The target is a Thoeris anti-defense 2-like domain-containing protein from Cytobacillus, possibly one domain of it: MNIQEAAKKAKEQGKHIQRDTDGGWECIKIKPTDSSDRCILVVIDGPKVSKTKPNAQRRGWQPSASDIVANDWIVVD

The starting design is an antibody Fv: VH: EVQLVESGGGLVQPGGSLRLSCAASGLTISKYAMSWVRQAPGKGLEWVSVFYKRGSTNNADSVKGRFTISRDNSKNTLYLQMNSLRAEDTAVYYCARDYGGLGMDVWGQGTTVTVSS VL: DIQMTQSPSSLSASVGDRVTITCRASQSFEFFLNWYQQKPGKAPKLLIYAADILQSGVPSRFSGSGSGTDFTLTISSLQPEDFAIYYCQEYDLYTQKSTFGPGTKVDIK

Modelled complex:
Amino acid sequence: MNIQEAAKKAKEQGKHIQRDTDGGWECIKIKPTDSSDRCILVVIDGPKVSKTKPNAQRRGWQPSASDIVANDWIVVD
Amino acid sequence: EVQLVESGGGLVQPGGSLRLSCAASGLTISKYAMSWVRQAPGKGLEWVSVFYKRGSTNNADSVKGRFTISRDNSKNTLYLQMNSLRAEDTAVYYCARDYGGLGMDVWGQGTTVTVSS
Amino acid sequence: DIQMTQSPSSLSASVGDRVTITCRASQSFEFFLNWYQQKPGKAPKLLIYAADILQSGVPSRFSGSGSGTDFTLTISSLQPEDFAIYYCQEYDLYTQKSTFGPGTKVDIK
């Protein structure tokens, strides 16, 4: 799925988008929003030994050129 | 208890080959990315290679074409095949569980590779 | 590839001092920055991941901050057991490769 299709579907369902590939994308997801936060990067996995905070988030995520043209986007909870 | 144990280090001549093993217990290595990291005597840490959960791999430029990382899921063991060894490959080699860039949280004790005439 | 620097390369401080170590990248990357502690003869130990998340079992005097190209590890009150070398490590989401910084040695005065 391209980023447009994935983001549209995720907004409709209140879900997130993710690249379906090896590496760091296994550990992060993106919440598309129309708010001043823009898209929000959410850390979904990491070392389980210490969690002093809920899932870390970063506001204002912007896609790279590679992300924009990618066709491996999926919708995730 | 989660544990990684490296083995297979030793003394080898330049141009030689060596295979390192990393046996895991208390974790299933196929569920994680796994990395090799080395440290030359008196030097810093250098990332060497990674085997990702789905089977893709990457190598540092310094070892590209000479080292091959592999995984045997049935033995729960990670390997590093090192060919065309050079003096600058002399180091302690660690294996580590790698959270895809969110840190290496479990490390072995290391195994020492010495490349010398 | 991303080049990593650490500053200072070494420092000496007294027990109780606030210590600040900086890691700088040649390119911006936001959150795949990790900090490790290594004591002589031991494997590295993960302290902080994702720039600011404290690993379990790590004392709360350790903290991380930063974004973009500049990242900081802070020890709020240095203890005798904090004598070690500290490494930052980046992961490039797009090349899927990692780079360690050159390390910062912390000695107790």

The site spans an acidic loop at D20–G24, the adjoining W25–I28, a strand and loop at L41–S50, and a stretch from P54 to D67. Binder residues carry VH or VL, numbered sequentially along each chain, and unprefixed residues are the target's. All structures and effects here come from computation, with nothing measured experimentally.

What does VH R54S + VL D52Y + VL Y91L do to the starting design?

This candidate scores below it. Serine at VH 54 hydrogen-bonds to D22 but gives up arginine's salt bridge with D20. VL Y52 touches R58 without pairing with its charge, and VL L91 loses tyrosine's bond to the G24 backbone. Any of these polar losses could contribute.

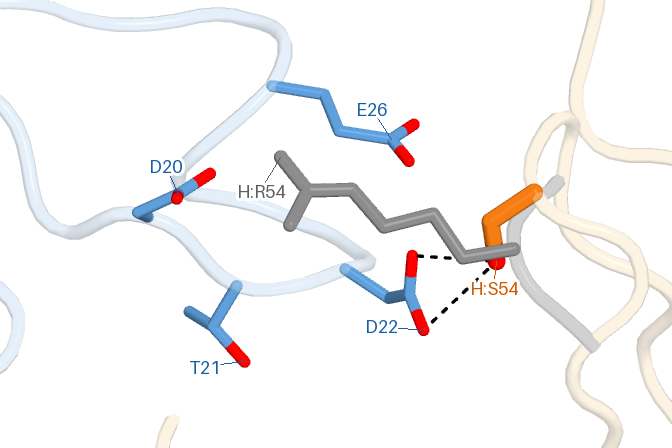
VH R54S beside D20, T21 and D22, with the old side chain gray, the new one orange and target residues blue. In every panel, a dashed line is a polar contact in that particular model; the text goes by what most predictions agree on, which may be fewer bonds.

How does VL E30F + VL I53R fare?

It scores above the start and becomes the running best. Glutamate at VL 30 has no lasting contact, whereas phenylalanine settles against L41, R58, G60 and W61. VL 53 touches A56 either way. An aromatic ring covering a partly hydrophobic patch is the likelier explanation, though the mutations are not separated.

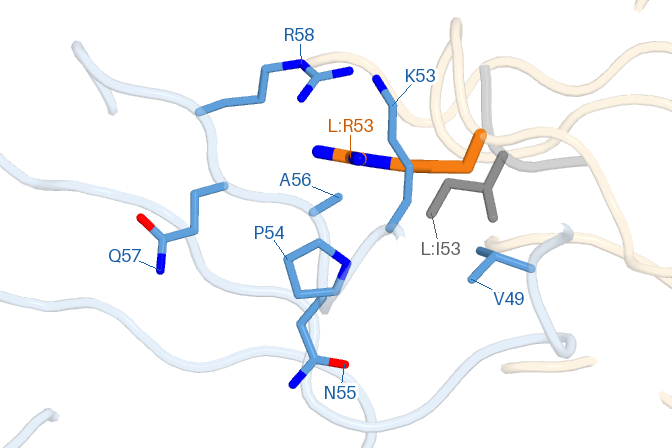
VL I53R near P54, N55 and A56.

What about VH R54H + VH G100L?

The pair is predicted to bind worse than the running best. Histidine bonds to D22 but, being shorter and usually uncharged, loses D20 and T21. Leucine at VH 100 meets G24, which glycine only grazes, and this apparently fails to compensate.

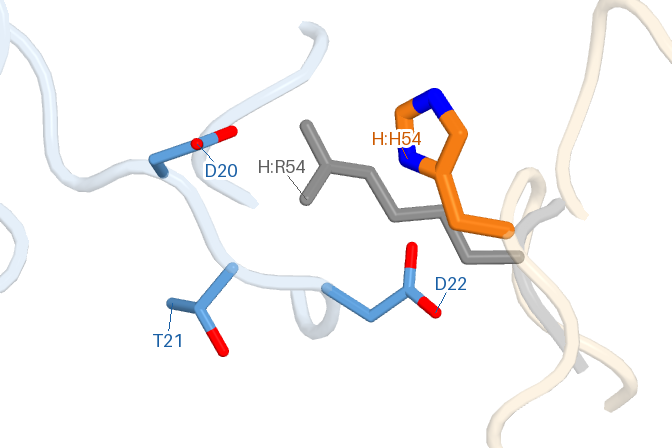
VH R54H beside D20, T21 and D22.

Does VL D52E + VL S56Q change the score?

It comes out about level, so the running best stays. The longer glutamate loses the R58 salt bridge, suggesting that this pairing is dispensable here. Glutamine at VL 56 keeps serine's contact with K48, including a backbone-to-backbone hydrogen bond that needs no particular side chain.

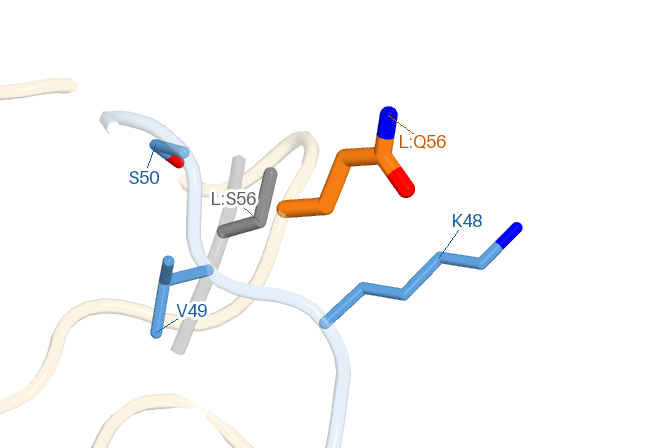
VL S56Q alongside K48, V49 and S50.

How does VH K53S + VL F32Y compare?

It scores below the running best. VH 53 only brushes D22 before and after, and either ring at VL 32 rests on I28. Elsewhere VL R53 gains a salt bridge with D45, while VH Y99 loses D45 and VH D105 loses P47. The mutated residues' own contacts do not explain the drop.

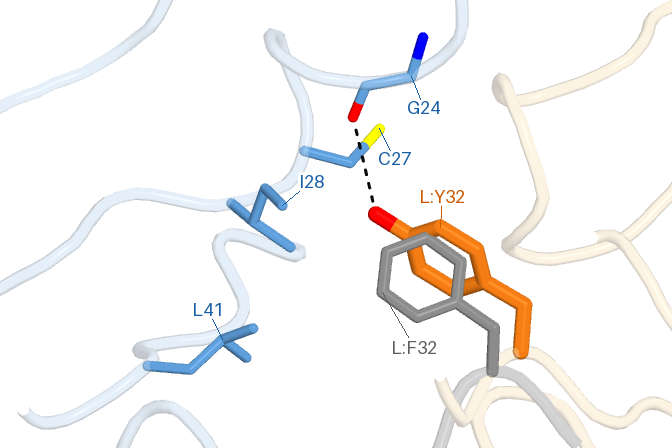
VL F32Y near C27, I28 and L41.

What follows from VH R54Q + VH G100D?

The candidate is predicted to bind worse, and its pose shifts. Neutral glutamine keeps T21 and D22 but loses D20. Aspartate at VH 100 bonds to the G24 backbone, yet VH Y99 trades D45 and G46 for K48. A side chain in glycine's place may displace this heavy-chain loop.

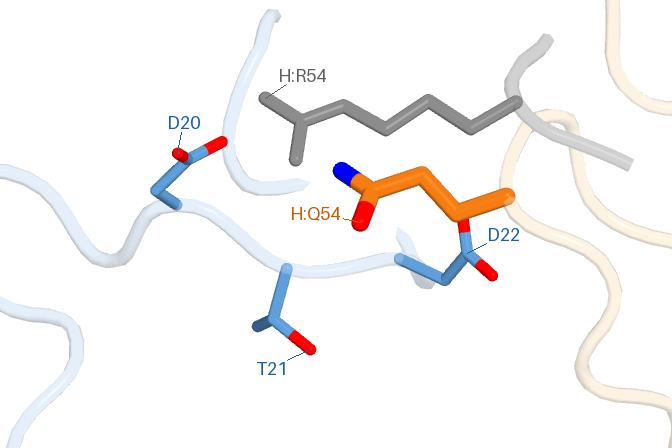
VH R54Q beside D20, T21 and D22.

Where does VL F31Y + VL Q96Y land?

It lands below the running best, also with a shifted pose. Tyrosine at VL 31 keeps L41 and reaches W61 but leaves V43 and R58, while VL 96 still touches G23. VH Y99 again loses D45 and G46. The added bulk may be hard to fit without moving the antibody.

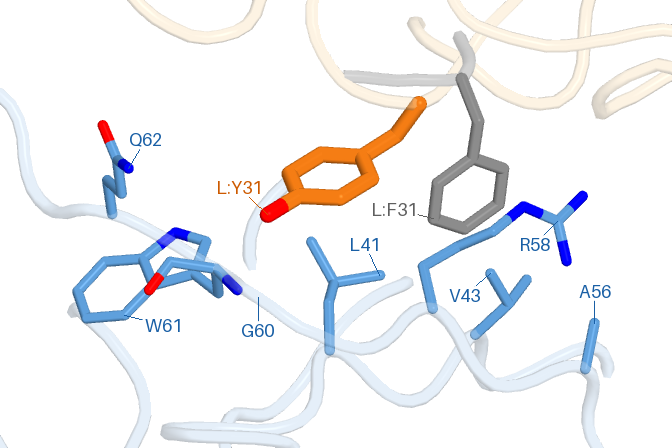
VL F31Y among L41, V43, R58 and W61.

What happens with VH S56D + VH G100D?

Predicted binding is worse. Serine's side-chain hydrogen bond to D22 gives way to a negative charge beside that acidic residue, which probably repels it. VH D100 again bonds to G24, and VH Y99 again slips off D45 and G46.

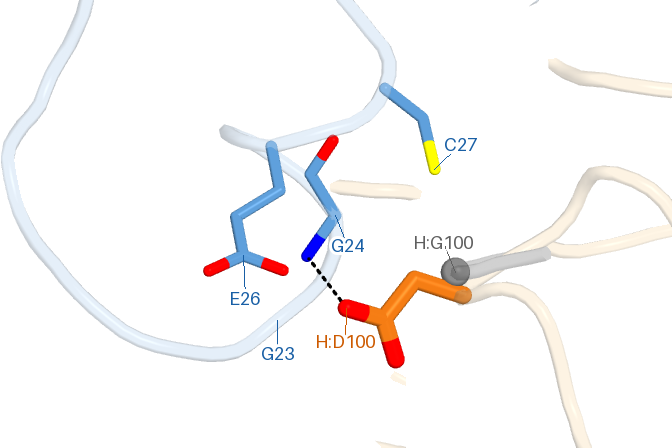
VH G100D near G23, G24, E26 and C27.

And VL Y94D + VL Q96T?

This pair scores above the running best and is carried forward. Tyrosine at VL 94 touches S64 and bonds to D67; aspartate bonds to S64 instead, despite lying near D67's like charge. The smaller VL T96 hardly reaches G23, and VL F32 gains L41. Trimming this loop may let the light chain sit better, but the contacts give no clear reason.

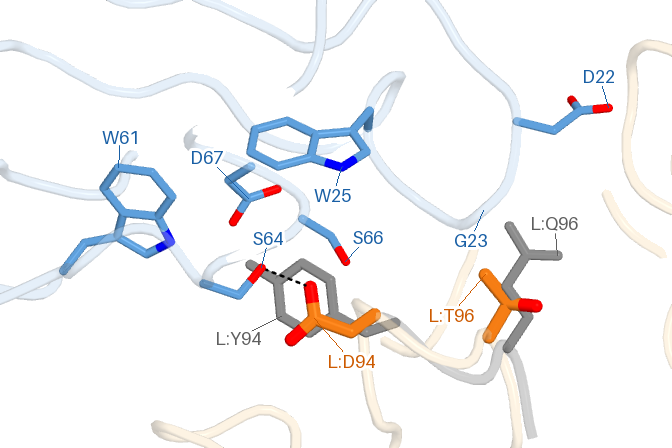
VL Y94D + VL Q96T with G23, S64 and D67.

How does VH S56K + VL R53I + VL Y91F perform?

It is predicted to bind worse than the new running best. Lysine complements D22 in charge but forms no salt bridge, and serine's side-chain bond disappears. VL I53 keeps A56 while losing V49 and the N55 backbone. VL F91 lacks the hydroxyl that bonds to the G23 backbone. The lost hydrogen bonds plausibly share the cost.

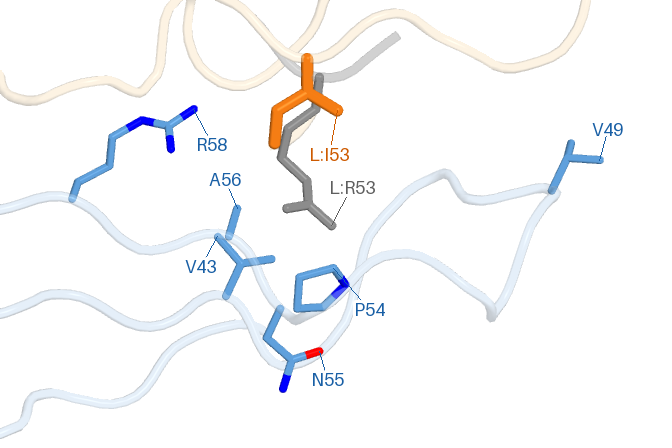
VL R53I near V49, N55 and A56.

What is the effect of VH Y99F + VL Q55W?

The score falls far below the running best. Phenylalanine at VH 99 keeps G46 and P47 but loses C27 and D45. Tryptophan at VL 55 gains V49, while VH D105 and VL L46 both part from P47. The missing hydroxyl, the bulky new ring or both may upset the fit around that proline.

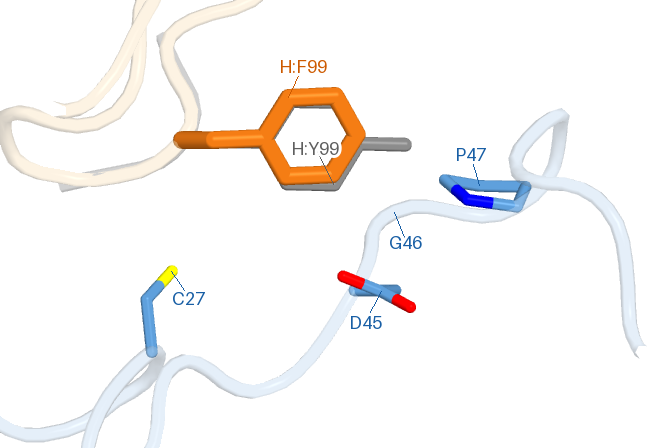
VH Y99F with C27, D45, G46 and P47.

What comes of VH Y99H + VL L93S?

It is predicted to bind far worse. Histidine stays against G46 and P47 and bonds to the D45 backbone, but loses C27. Serine at VL 93 abandons leucine's contacts with G24, W25 and I28, so lost hydrophobic burial is a plausible cause.

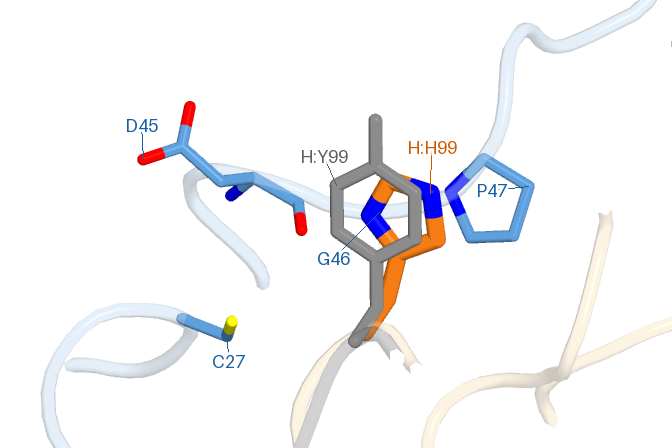
VH Y99H with C27, D45, G46 and P47.

How about VL D52Q + VL S56I?

This candidate scores far below the running best. VL Q52 loses the R58 salt bridge, but so does VL E52 in the pair that scores level. More telling may be that branched isoleucine at VL 56 loses the backbone bond to K48, while VH Y99 leaves D45 and G46.

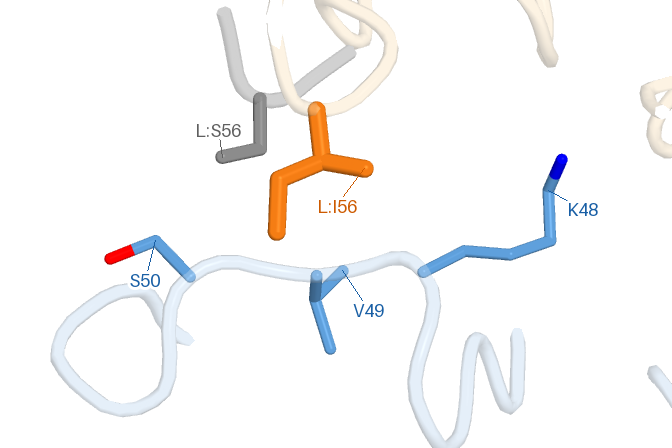
VL S56I alongside K48, V49 and S50.

What does VL F29I + VL R53I + VL S56Y give?

It scores above the running best and replaces it. VL 29 has no stable target contact either way. The restored VL I53 touches P54 instead of arginine's V49, N55 and A56. Tyrosine at VL 56 preserves the K48 backbone bond and adds V49, which may explain the gain. Since VL R53I also appears in a lower-scoring candidate, its own effect is unclear.

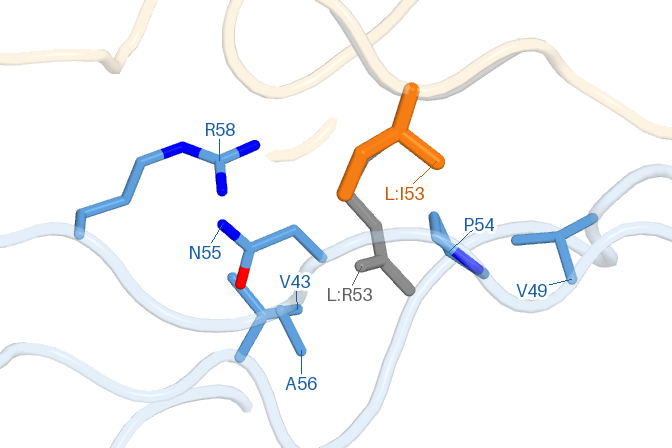
VL R53I near V49, P54, N55 and A56.

Where does VH G100D + VL F30H stand?

It is predicted to bind worse. VH D100 touches G23, G24 and C27 and bonds to the G24 backbone. The smaller, more polar histidine at VL 30 loses phenylalanine's whole footprint on L41 and R58–W61, supporting the inference that a hydrophobic ring suits this patch.

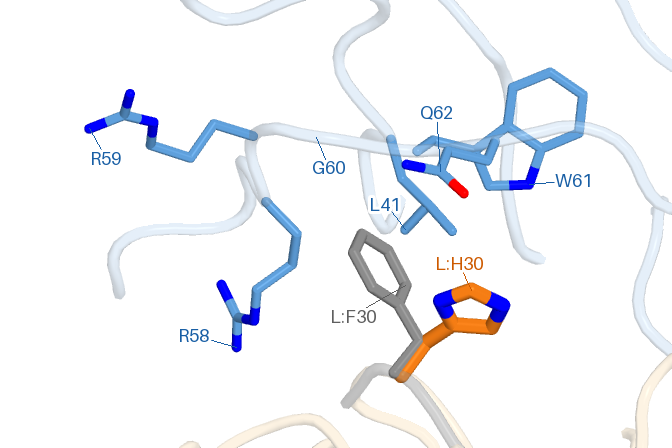
VL F30H near L41, R58, G60 and W61.

What results from VH Y99L + VL Y49P?

It scores far below the running best. Leucine at VH 99 reaches C27 but leaves D45, G46 and P47. Proline at VL 49 loses G46, P47 and V49, along with tyrosine's bond to the P47 backbone. Removing both rings probably dismantles the cradle around this target loop.

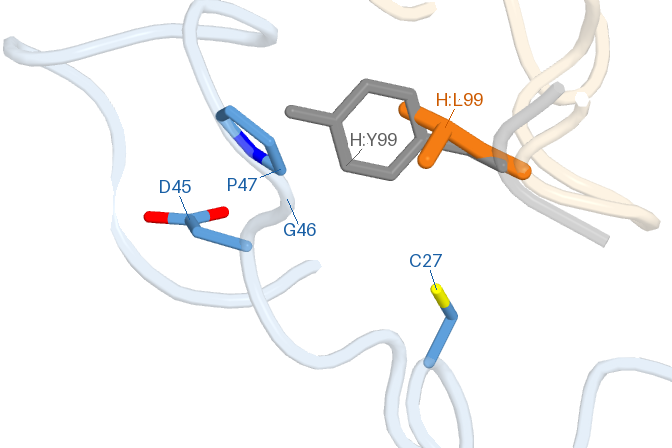
VH Y99L with C27, D45, G46 and P47.

The overall best carries VL F29I + VL E30F + VL S56Y + VL Y94D + VL Q96T, with VL 53 back to isoleucine. It scores far above the start, and its interface is predicted with confidence: VH: EVQLVESGGGLVQPGGSLRLSCAASGLTISKYAMSWVRQAPGKGLEWVSVFYKRGSTNNADSVKGRFTISRDNSKNTLYLQMNSLRAEDTAVYYCARDYGGLGMDVWGQGTTVTVSS VL: DIQMTQSPSSLSASVGDRVTITCRASQSIFFFLNWYQQKPGKAPKLLIYAADILQYGVPSRFSGSGSGTDFTLTISSLQPEDFAIYYCQEYDLDTTKSTFGPGTKVDIK

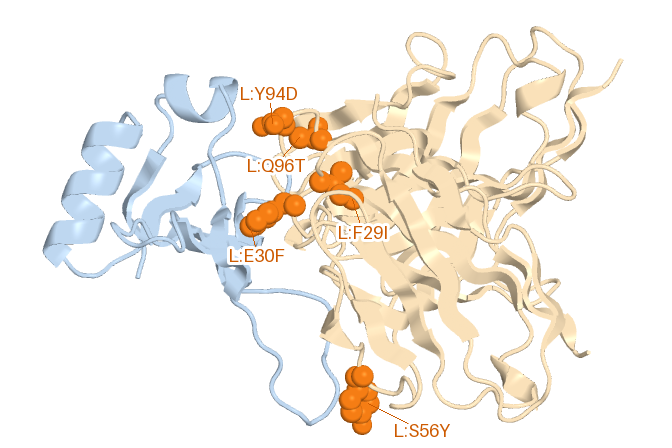
The whole final complex, with the target pale blue, the binder pale orange and side chains that differ from the start as orange spheres.

Because every candidate combines mutations, individual preferences remain inferences. On the acidic loop, the predictions favor a long positive side chain, VH R54, reaching D20, and a small hydroxyl, VH S56, bonding to D22. They favor tyrosines at VH 99 and VL 49 around P47, and at VL 91 against the G23 backbone. Hydrophobic VL F30 covers L41 and W61, and VL L93 covers W25 and I28. VL 56 should keep its backbone bond to K48, with tyrosine also reaching V49, and the smaller VL D94 and VL T96 are favored as a pair.

The predictions argue against replacing VH R54 or VH Y99, putting leucine or aspartate in place of VH G100, charging VH 56, or making VL 30 or VL 93 polar. New contacts that come with VH Y99 slipping off D45 and G46 consistently accompany worse predicted binding.